# Editing an antibody Fv against a PemK/MazF family toxin

How can an antibody grip a surface where exposed hydrophobic side chains lie among acidic residues and a glycine-containing loop? Covering the nonpolar patches is favorable, but polar groups buried along with them need partners to replace water. This site on a type II toxin-antitoxin system PemK/MazF family toxin from Bacteroidota poses that problem. All structures and binding outcomes here are computed rather than measured.

Target: MINQRDIVEVVFDQDFGGNHPAIVISNKLVQEIEGYFVCVMMTSRNHNDEFSFVITDDMVINPMNREHCEARCHLIQFVPTDAIIANNHNNQLKLNSFKDLIRKINDSTFSTEEL

Starting Fv: VH: QVQLQQSGADLVRPGASVKLSCTASGFSFRGQYMHWVKQRPEQGLEWIGRIEILLGKIKYAPKFQDKATLTADTSSNTAYLQLSSLTSEDTAVYYCGRGFFLRSWGQGTTLTVSS VL: DIVMTQSQKLMSTSVGDRVSITCKASQILNILVAWYQQKPGQSPKPLIYLASKRDTGVPDRFTGSGSGTDFTLTINNVQSDDLADYFCLQLFVYPLTFGAGTKLELK

Backbone model:
Amino acid sequence: MINQRDIVEVVFDQDFGGNHPAIVISNKLVQEIEGYFVCVMMTSRNHNDEFSFVITDDMVINPMNREHCEARCHLIQFVPTDAIIANNHNNQLKLNSFKDLIRKINDSTFSTEEL
Amino acid sequence: QVQLQQSGADLVRPGASVKLSCTASGFSFRGQYMHWVKQRPEQGLEWIGRIEILLGKIKYAPKFQDKATLTADTSSNTAYLQLSSLTSEDTAVYYCGRGFFLRSWGQGTTLTVSS
Amino acid sequence: DIVMTQSQKLMSTSVGDRVSITCKASQILNILVAWYQQKPGQSPKPLIYLASKRDTGVPDRFTGSGSGTDFTLTINNVQSDDLADYFCLQLFVYPLTFGAGTKLELK
């Protein structure tokens, strides 16, 4: 069972041999109806741009103890639930940090363009 | 629980076409990857291709790209393998398999191509 | 295409023994390897996925290991019911490719 806010390792369809960390952002209704989930990709690279959501150890249930960790708020993927290869640490973004992530995604990617 | 029921054995003449079926039982058919695999005693197991049901995306092994056509019908929970221009080399058992990691298999369909 | 080599086509063993079936990839893979058991007249049965994870209902005596190019299926305490062909599969890159199989028989 995949839960919202879970940090997972996923195999992406178009690069079948590639796996990447991601945060589950969709709720269970998406998973129940489609057999898929929506996630945002994570990276250890420091981009320091408008799409960077920096994740610190106090934002997650299990400290990752990494020099840098961020979600790429514009790199949103729709993946089948059985493409998950690891949830080895049962790790999850804490609720308040998750709300901040969703706000950042909305503001950086889905805000309405003014003309 | 999803189960895979394949169509019965078929005897066909060279040059004909055949369409093999694989019916899934369960709500999650839409969110599935469906694979097809050919088995001959001397050639072993050969992956033909897979279809991502929800998005209709298909990948073929290069040697089957001009031989096989994968389709699916979500209203009947059925995946299809069509084989064209049949020769004796197409005599084999054909399996459907379910899931991104191919973790469920149908019972197989024996195809015999004979004059 | 990635070639998956199972160098031992046939292995003879006795009940209670420990058997290791190997599969070597022609290039470095991640853990995207699966193992299947097939008995005569039956479809392949999934045993191991992601190199080391047992499928549902697979006994603990079946274990998978490896990464990179060398992958191993180990059967501890072999039972007479374990007579079968065993195949590896790589799911790292298309086209997906199977090993040629290793037949396990009892003495």

Numbering is sequential along each chain. Binder residues carry VH or VL, and residues without a chain label belong to the target. Each step edits the parent, the best design so far.

In the starting model, VH L54 lies against E34, Y36 and F78, VH E52 hydrogen-bonds to Y36, and VH R50 forms a salt bridge with D13. In CDR-H3, VH F100 and VH F101 together cover V11, D82, A83 and I85. VL reaches V11, G17, N19 and I85.

## Step 1: VL L50S

What happens when a CDR-L2 leucine becomes serine?

Prediction: VL L50S is inferior by the score. The leucine rests against I85, and the variant cannot be placed reliably on the target. A small polar side chain probably gives up useful hydrophobic contact.

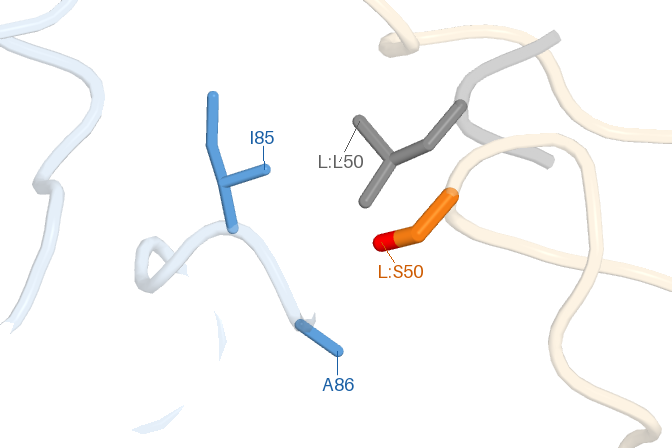
VL L50S near I85 and A86, with the old side chain gray, the new one orange and target residues blue. Here and below, any dashes link polar atoms that lie close in one sampled model; a bond that most other predictions lack is treated as absent in the text.

## Step 2: VH Y33I

How does isoleucine compare with tyrosine in CDR-H1?

Prediction: VH Y33I makes little difference, so the parent stays. Tyrosine sits against P80, which isoleucine only grazes. A new contact between VH L55 and Y36 may compensate.

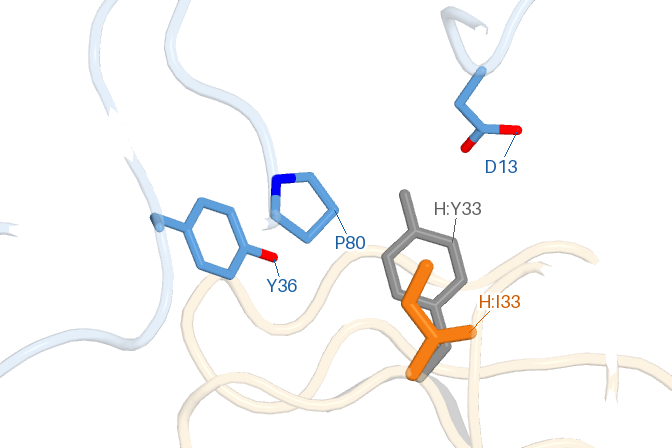
VH Y33I with target D13, Y36 and P80.

## Step 3: VH E52D/L54K and VL F92Y

What follows from a shorter acid, a new lysine and an added hydroxyl?

Prediction: These edits bring a large predicted loss. In the parent, VH E52 bonds to Y36, VH L54 covers the patch around it, and VL F92 meets G17. No dependable pose emerges. Aspartate may be too short to reach Y36, but its effect is not isolated.

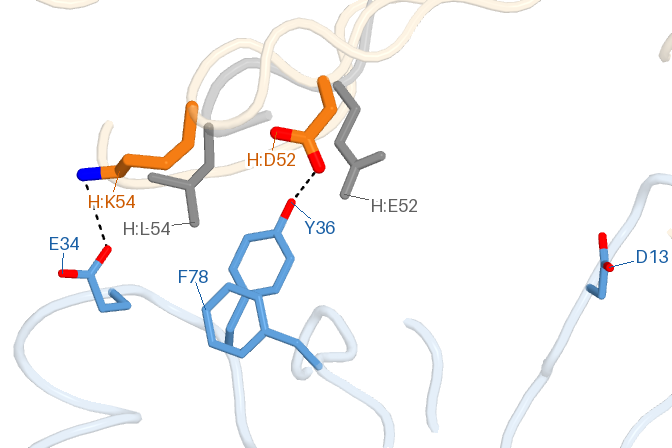
VH E52D/L54K with target D13, E34, Y36 and F78.

## Step 4: VH E52L and VL L91I/F92L

How do aliphatic replacements fare in CDR-H2 and CDR-L3?

Prediction: The variant is far inferior by the score, and its placement is uncertain. Leucine cannot reproduce the hydrogen bond from VH E52 to Y36, or the flat ring of VL F92 against G17. Either could matter, whereas VL L91 has no stable contact to lose.

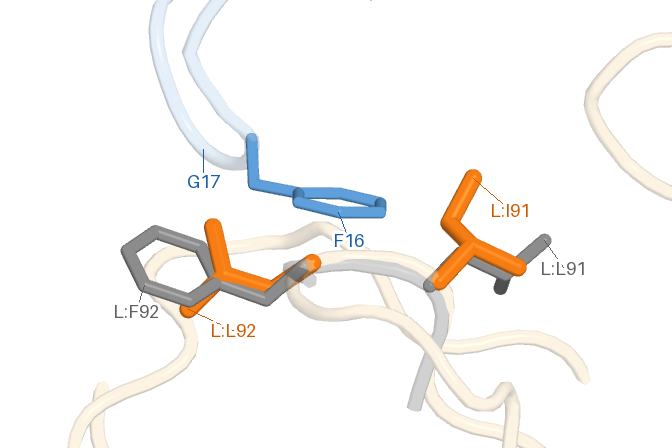
VL L91I/F92L with target F16 and G17.

## Step 5: VH G31A/L54A and VL N30A

What does alanine do at these positions?

Prediction: A predicted loss follows, with no trustworthy pose. The edits trim VH L54, remove the VL N30 amide that bonds to N19, and add a methyl where VH G31 skims E34, G35, Y36 and P80. Lost contact and crowding are both plausible causes.

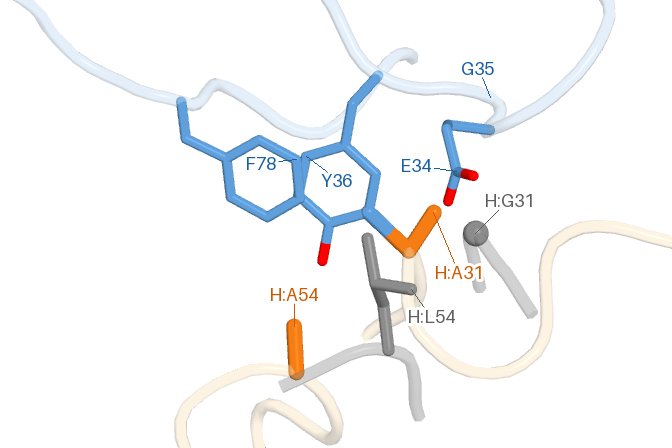
VH G31A/L54A with target E34, G35, Y36 and F78.

## Step 6: VH R30T/L54Y and VL L50I

What if an aromatic ring arrives alongside beta-branched side chains?

Prediction: By the score, this combination is far inferior. In the parent, VH R30 brushes E34, VH L54 meets E34, Y36 and F78, and VL L50 touches I85. Tyrosine may fit the leucine's space poorly, but the new geometry is too uncertain to tell.

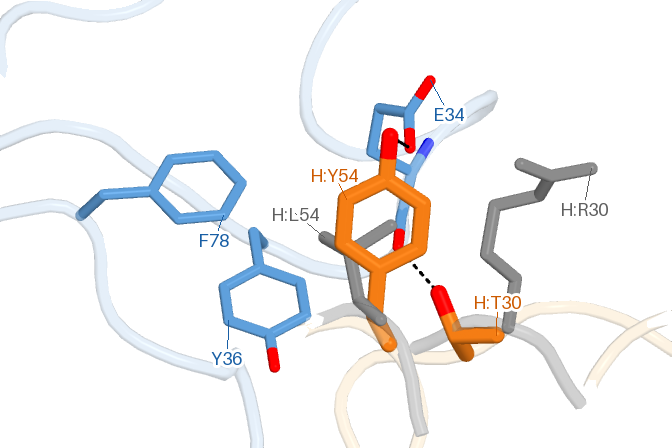
VH R30T/L54Y with target E34, Y36 and F78.

## Step 7: VH L54W/F100Y and VL L91V

How does the interface respond to larger VH side chains and a smaller VL one?

Prediction: The result is a large predicted loss, without a settled pose. VH F100 contacts V11, D82 and A83, where an added hydroxyl might lack a partner. Tryptophan at VH 54 might crowd Y36 and F78. Neither effect can be separated from shortening VL L91, which has no steady contact.

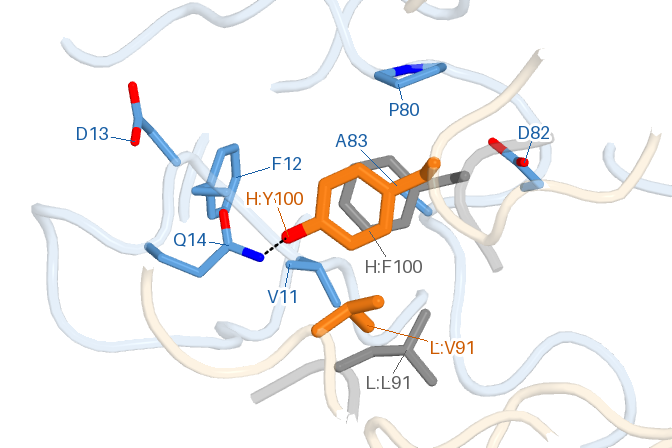
VH F100Y and VL L91V with target residues including V11, D13, D82 and A83.

## Step 8: VH K57R

Does exchanging one positive side chain for another matter?

Prediction: VH K57R is superior by the score and is carried forward. Neither side chain holds a lasting target contact from this CDR-H2 position. Elsewhere, VH F100 gains contact with D13 and VL Y94 hydrogen-bonds to it, so the benefit appears indirect.

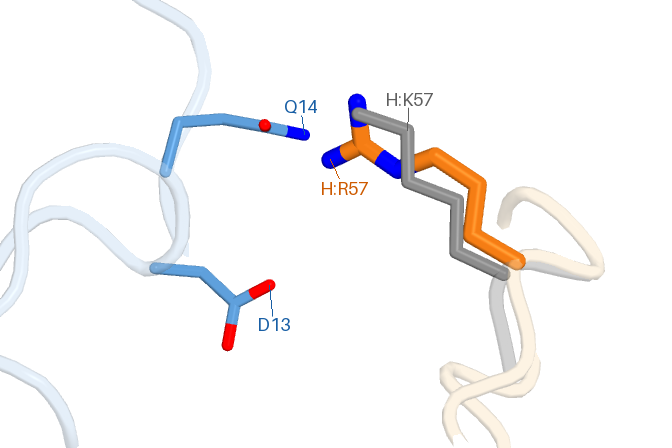
VH K57R with target D13 and Q14.

## Step 9: VL L50P/L91Q/Y94L

What comes of putting proline in CDR-L2 while changing CDR-L3?

Prediction: Together the edits give a predicted gain and enter the parent. VL L91 only grazes F16, whereas VL Q91 makes a hydrogen bond with Q14 involving backbone. VL Y94 bonds to D13 and touches F16, whereas VL L94 rests on Q14 and pairs with it backbone to backbone. VL P50 gives up the leucine's I85 contact.

VH follows the shift. VH R50 and VH F100 trade D13 for Q14, VH Y33 leaves D13, and VH K59 forms a salt bridge with D15. This new hold on the loop probably outweighs the lost contacts, though no single edit can take the credit.

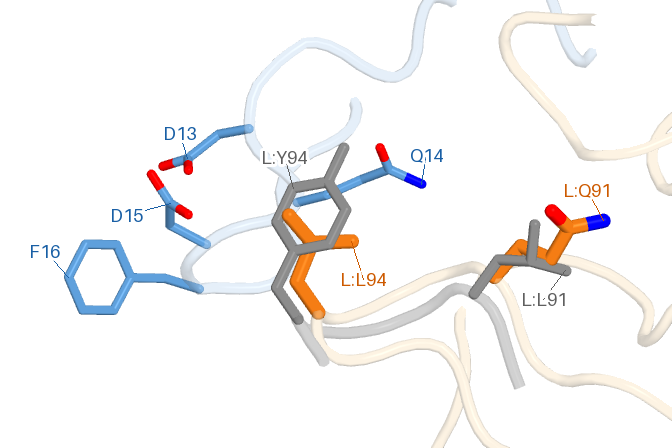
VL L91Q/Y94L with target D13, Q14, D15 and F16.

## Step 10: VH F29I/L54K and VL F92Y

How do the lysine and tyrosine from step 3 behave in different company?

Prediction: The variant is about level with the parent, which stays. VH K54 keeps the leucine's contacts and adds a salt bridge to E34 and a hydrogen bond to its backbone. VL Y92 extends from G17 to G18, while VH 29 remains without steady contact. The cost of stripping water from lysine may offset the new bonds. This casts suspicion on VH E52D in step 3, although the parents differ.

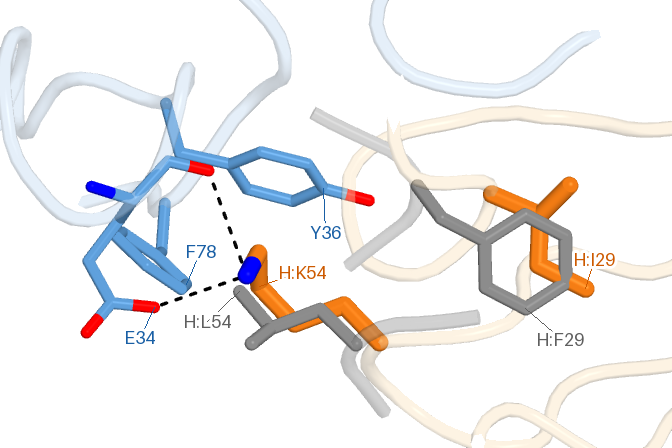
VH F29I/L54K with target E34, Y36 and F78.

## Step 11: VH Y33W/E52N and VL L96Y

What happens when bulkier aromatics accompany an acid-to-amide edit?

Prediction: The predicted loss is large. VH 33 moves from P80 to F16, and VH N52 loses the glutamate's bond to Y36. VL 96, formerly just brushing Q14, bonds to D13. The pose shifts, VH L54 leaves E34 and Y36, and VH R50 exchanges Q14 for salt bridges with D13 and D15. The new bonds apparently cannot replace the old arrangement.

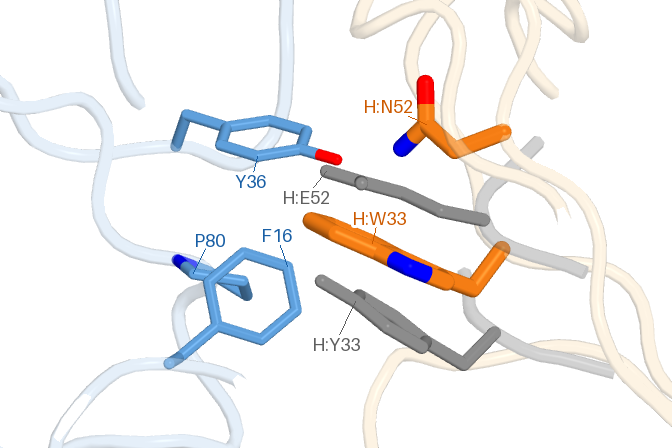
VH Y33W/E52N with target F16, Y36 and P80.

## Step 12: VL N30D

How does an acid compare with an amide in CDR-L1?

Prediction: VL N30D leaves the score essentially unchanged and is not kept. The hydrogen bond to N19 fades to a glancing contact, suggesting that it contributes little.

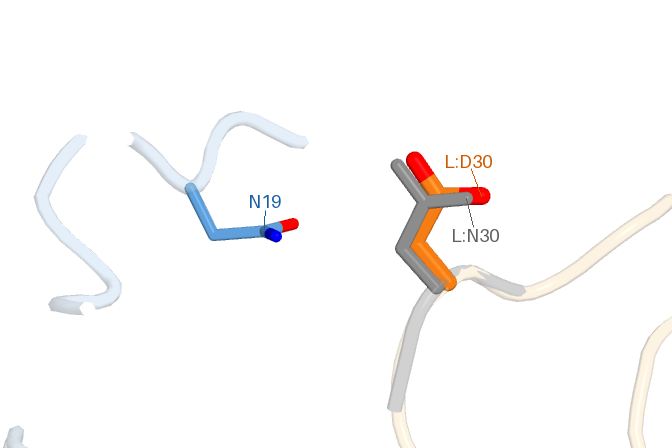
VL N30D with target N19.

## Step 13: VH Y33H and VL F92Y/V93I

What do a smaller ring, an added hydroxyl and an extra carbon do together?

Prediction: This set is superior by the score and becomes the parent. VH H33 retains the P80 contact. VL Y92 stays against G17 and adds hydrogen bonds to its backbone and to N19. VL I93 settles against F16 and G17, which valine only skims, and VL A51 gains contact with A86. A closer fit to the loop is a plausible reason, though VL F92Y also appears in sets that bring no gain.

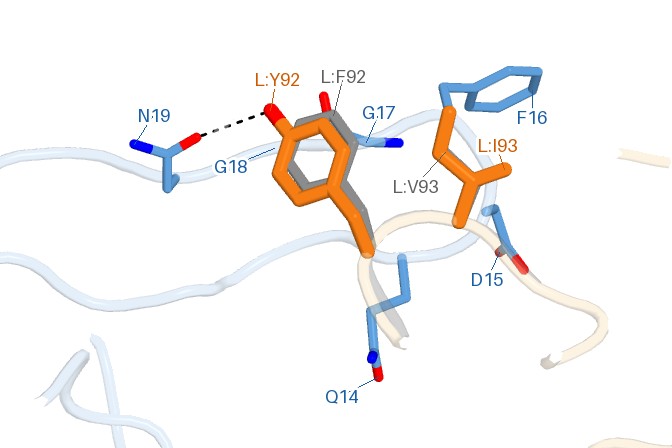
VL F92Y/V93I with the target stretch from Q14 to N19.

## Step 14: VH G31K/L54K/L55F

What is the effect of lysines and a phenylalanine near E34 and Y36?

Prediction: The outcome is roughly a tie, and the parent stays. VH K31 reaches the E32 backbone, VH K54 forms a salt bridge with E34, and VH F55 firms up faint contacts with Y36 and F78. Losses may cancel these additions: VH E52 no longer nestles against Y36, VL A51 leaves A86, and VL Y92 loses its N19 bond.

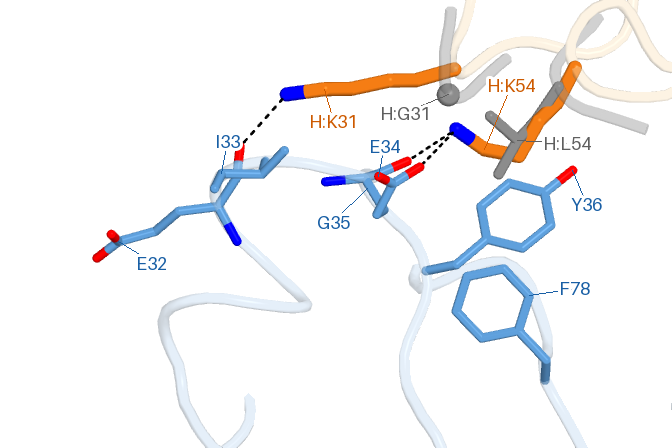
VH G31K/L54K with target residues including E32, E34, Y36 and F78.

## Step 15: VH R30H/G31Y and VL L94F

How do added rings fare in CDR-H1 and CDR-L3?

Prediction: The edits produce a predicted loss. VH H30 loses the salt bridge that arginine makes with E34 in this parent. VH Y31 leans on E34, and VL F94 keeps Q14 while adding D15. However, VH E52 loses its close fit to Y36, VH L54 leaves E34, and VH F100 loses its D82 hydrogen bond. Together, these losses probably outweigh the added contact.

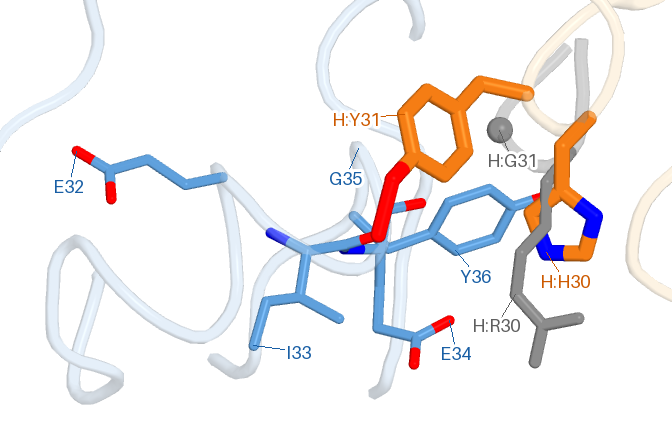
VH R30H/G31Y with the target stretch from E32 to Y36.

## The resulting Fv

The best design comes from step 13 and carries VH Y33H/K57R and VL L50P/L91Q/F92Y/V93I/Y94L. It is far superior to the start by the score, and its interface is modelled with confidence.

Final Fv: VH: QVQLQQSGADLVRPGASVKLSCTASGFSFRGQHMHWVKQRPEQGLEWIGRIEILLGRIKYAPKFQDKATLTADTSSNTAYLQLSSLTSEDTAVYYCGRGFFLRSWGQGTTLTVSS VL: DIVMTQSQKLMSTSVGDRVSITCKASQILNILVAWYQQKPGQSPKPLIYPASKRDTGVPDRFTGSGSGTDFTLTINNVQSDDLADYFCLQQYILPLTFGAGTKLELK

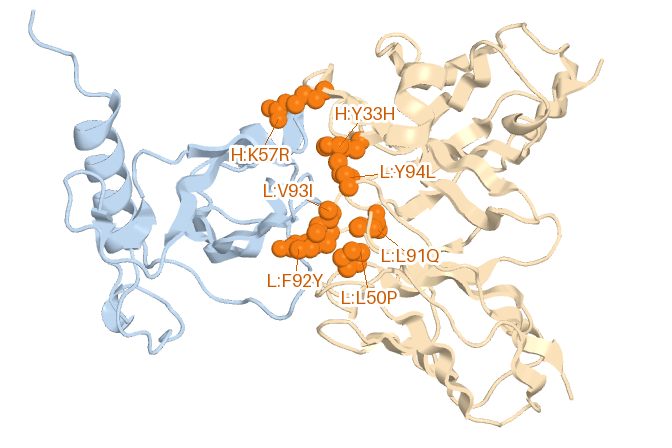
The final complex, with the target pale blue, the binder pale orange and side chains that differ from the start as orange spheres.

## What does this target want from a binder?

The predictions favor hydrogen bonds and close packing along Q14 to N19. VL Q91, VL L94 and VH R50 hold Q14, VH K59 pairs with D15, and VL Y92 and VL I93 cover F16, G17 and N19. These contacts arise from grouped edits, so their individual values are uncertain. Arginine at VH 57 is favored on its own, apparently indirectly.

Elsewhere, the favored design keeps phenylalanines at VH 100 and VH 101 over V11 and A83, glutamate at VH 52 for Y36, and arginine at VH 30 for E34. VH 33 accepts tyrosine, isoleucine or histidine near P80, and VH 54 accepts leucine or, in some combinations, lysine.

The predictions disfavor serine at VL 50 in the starting design, although proline is later accommodated. They also disfavor every tested combination that replaces VH E52 or puts alanine or a large aromatic at VH 54. Extra contacts bring no reliable predicted gain when they disturb those already in place.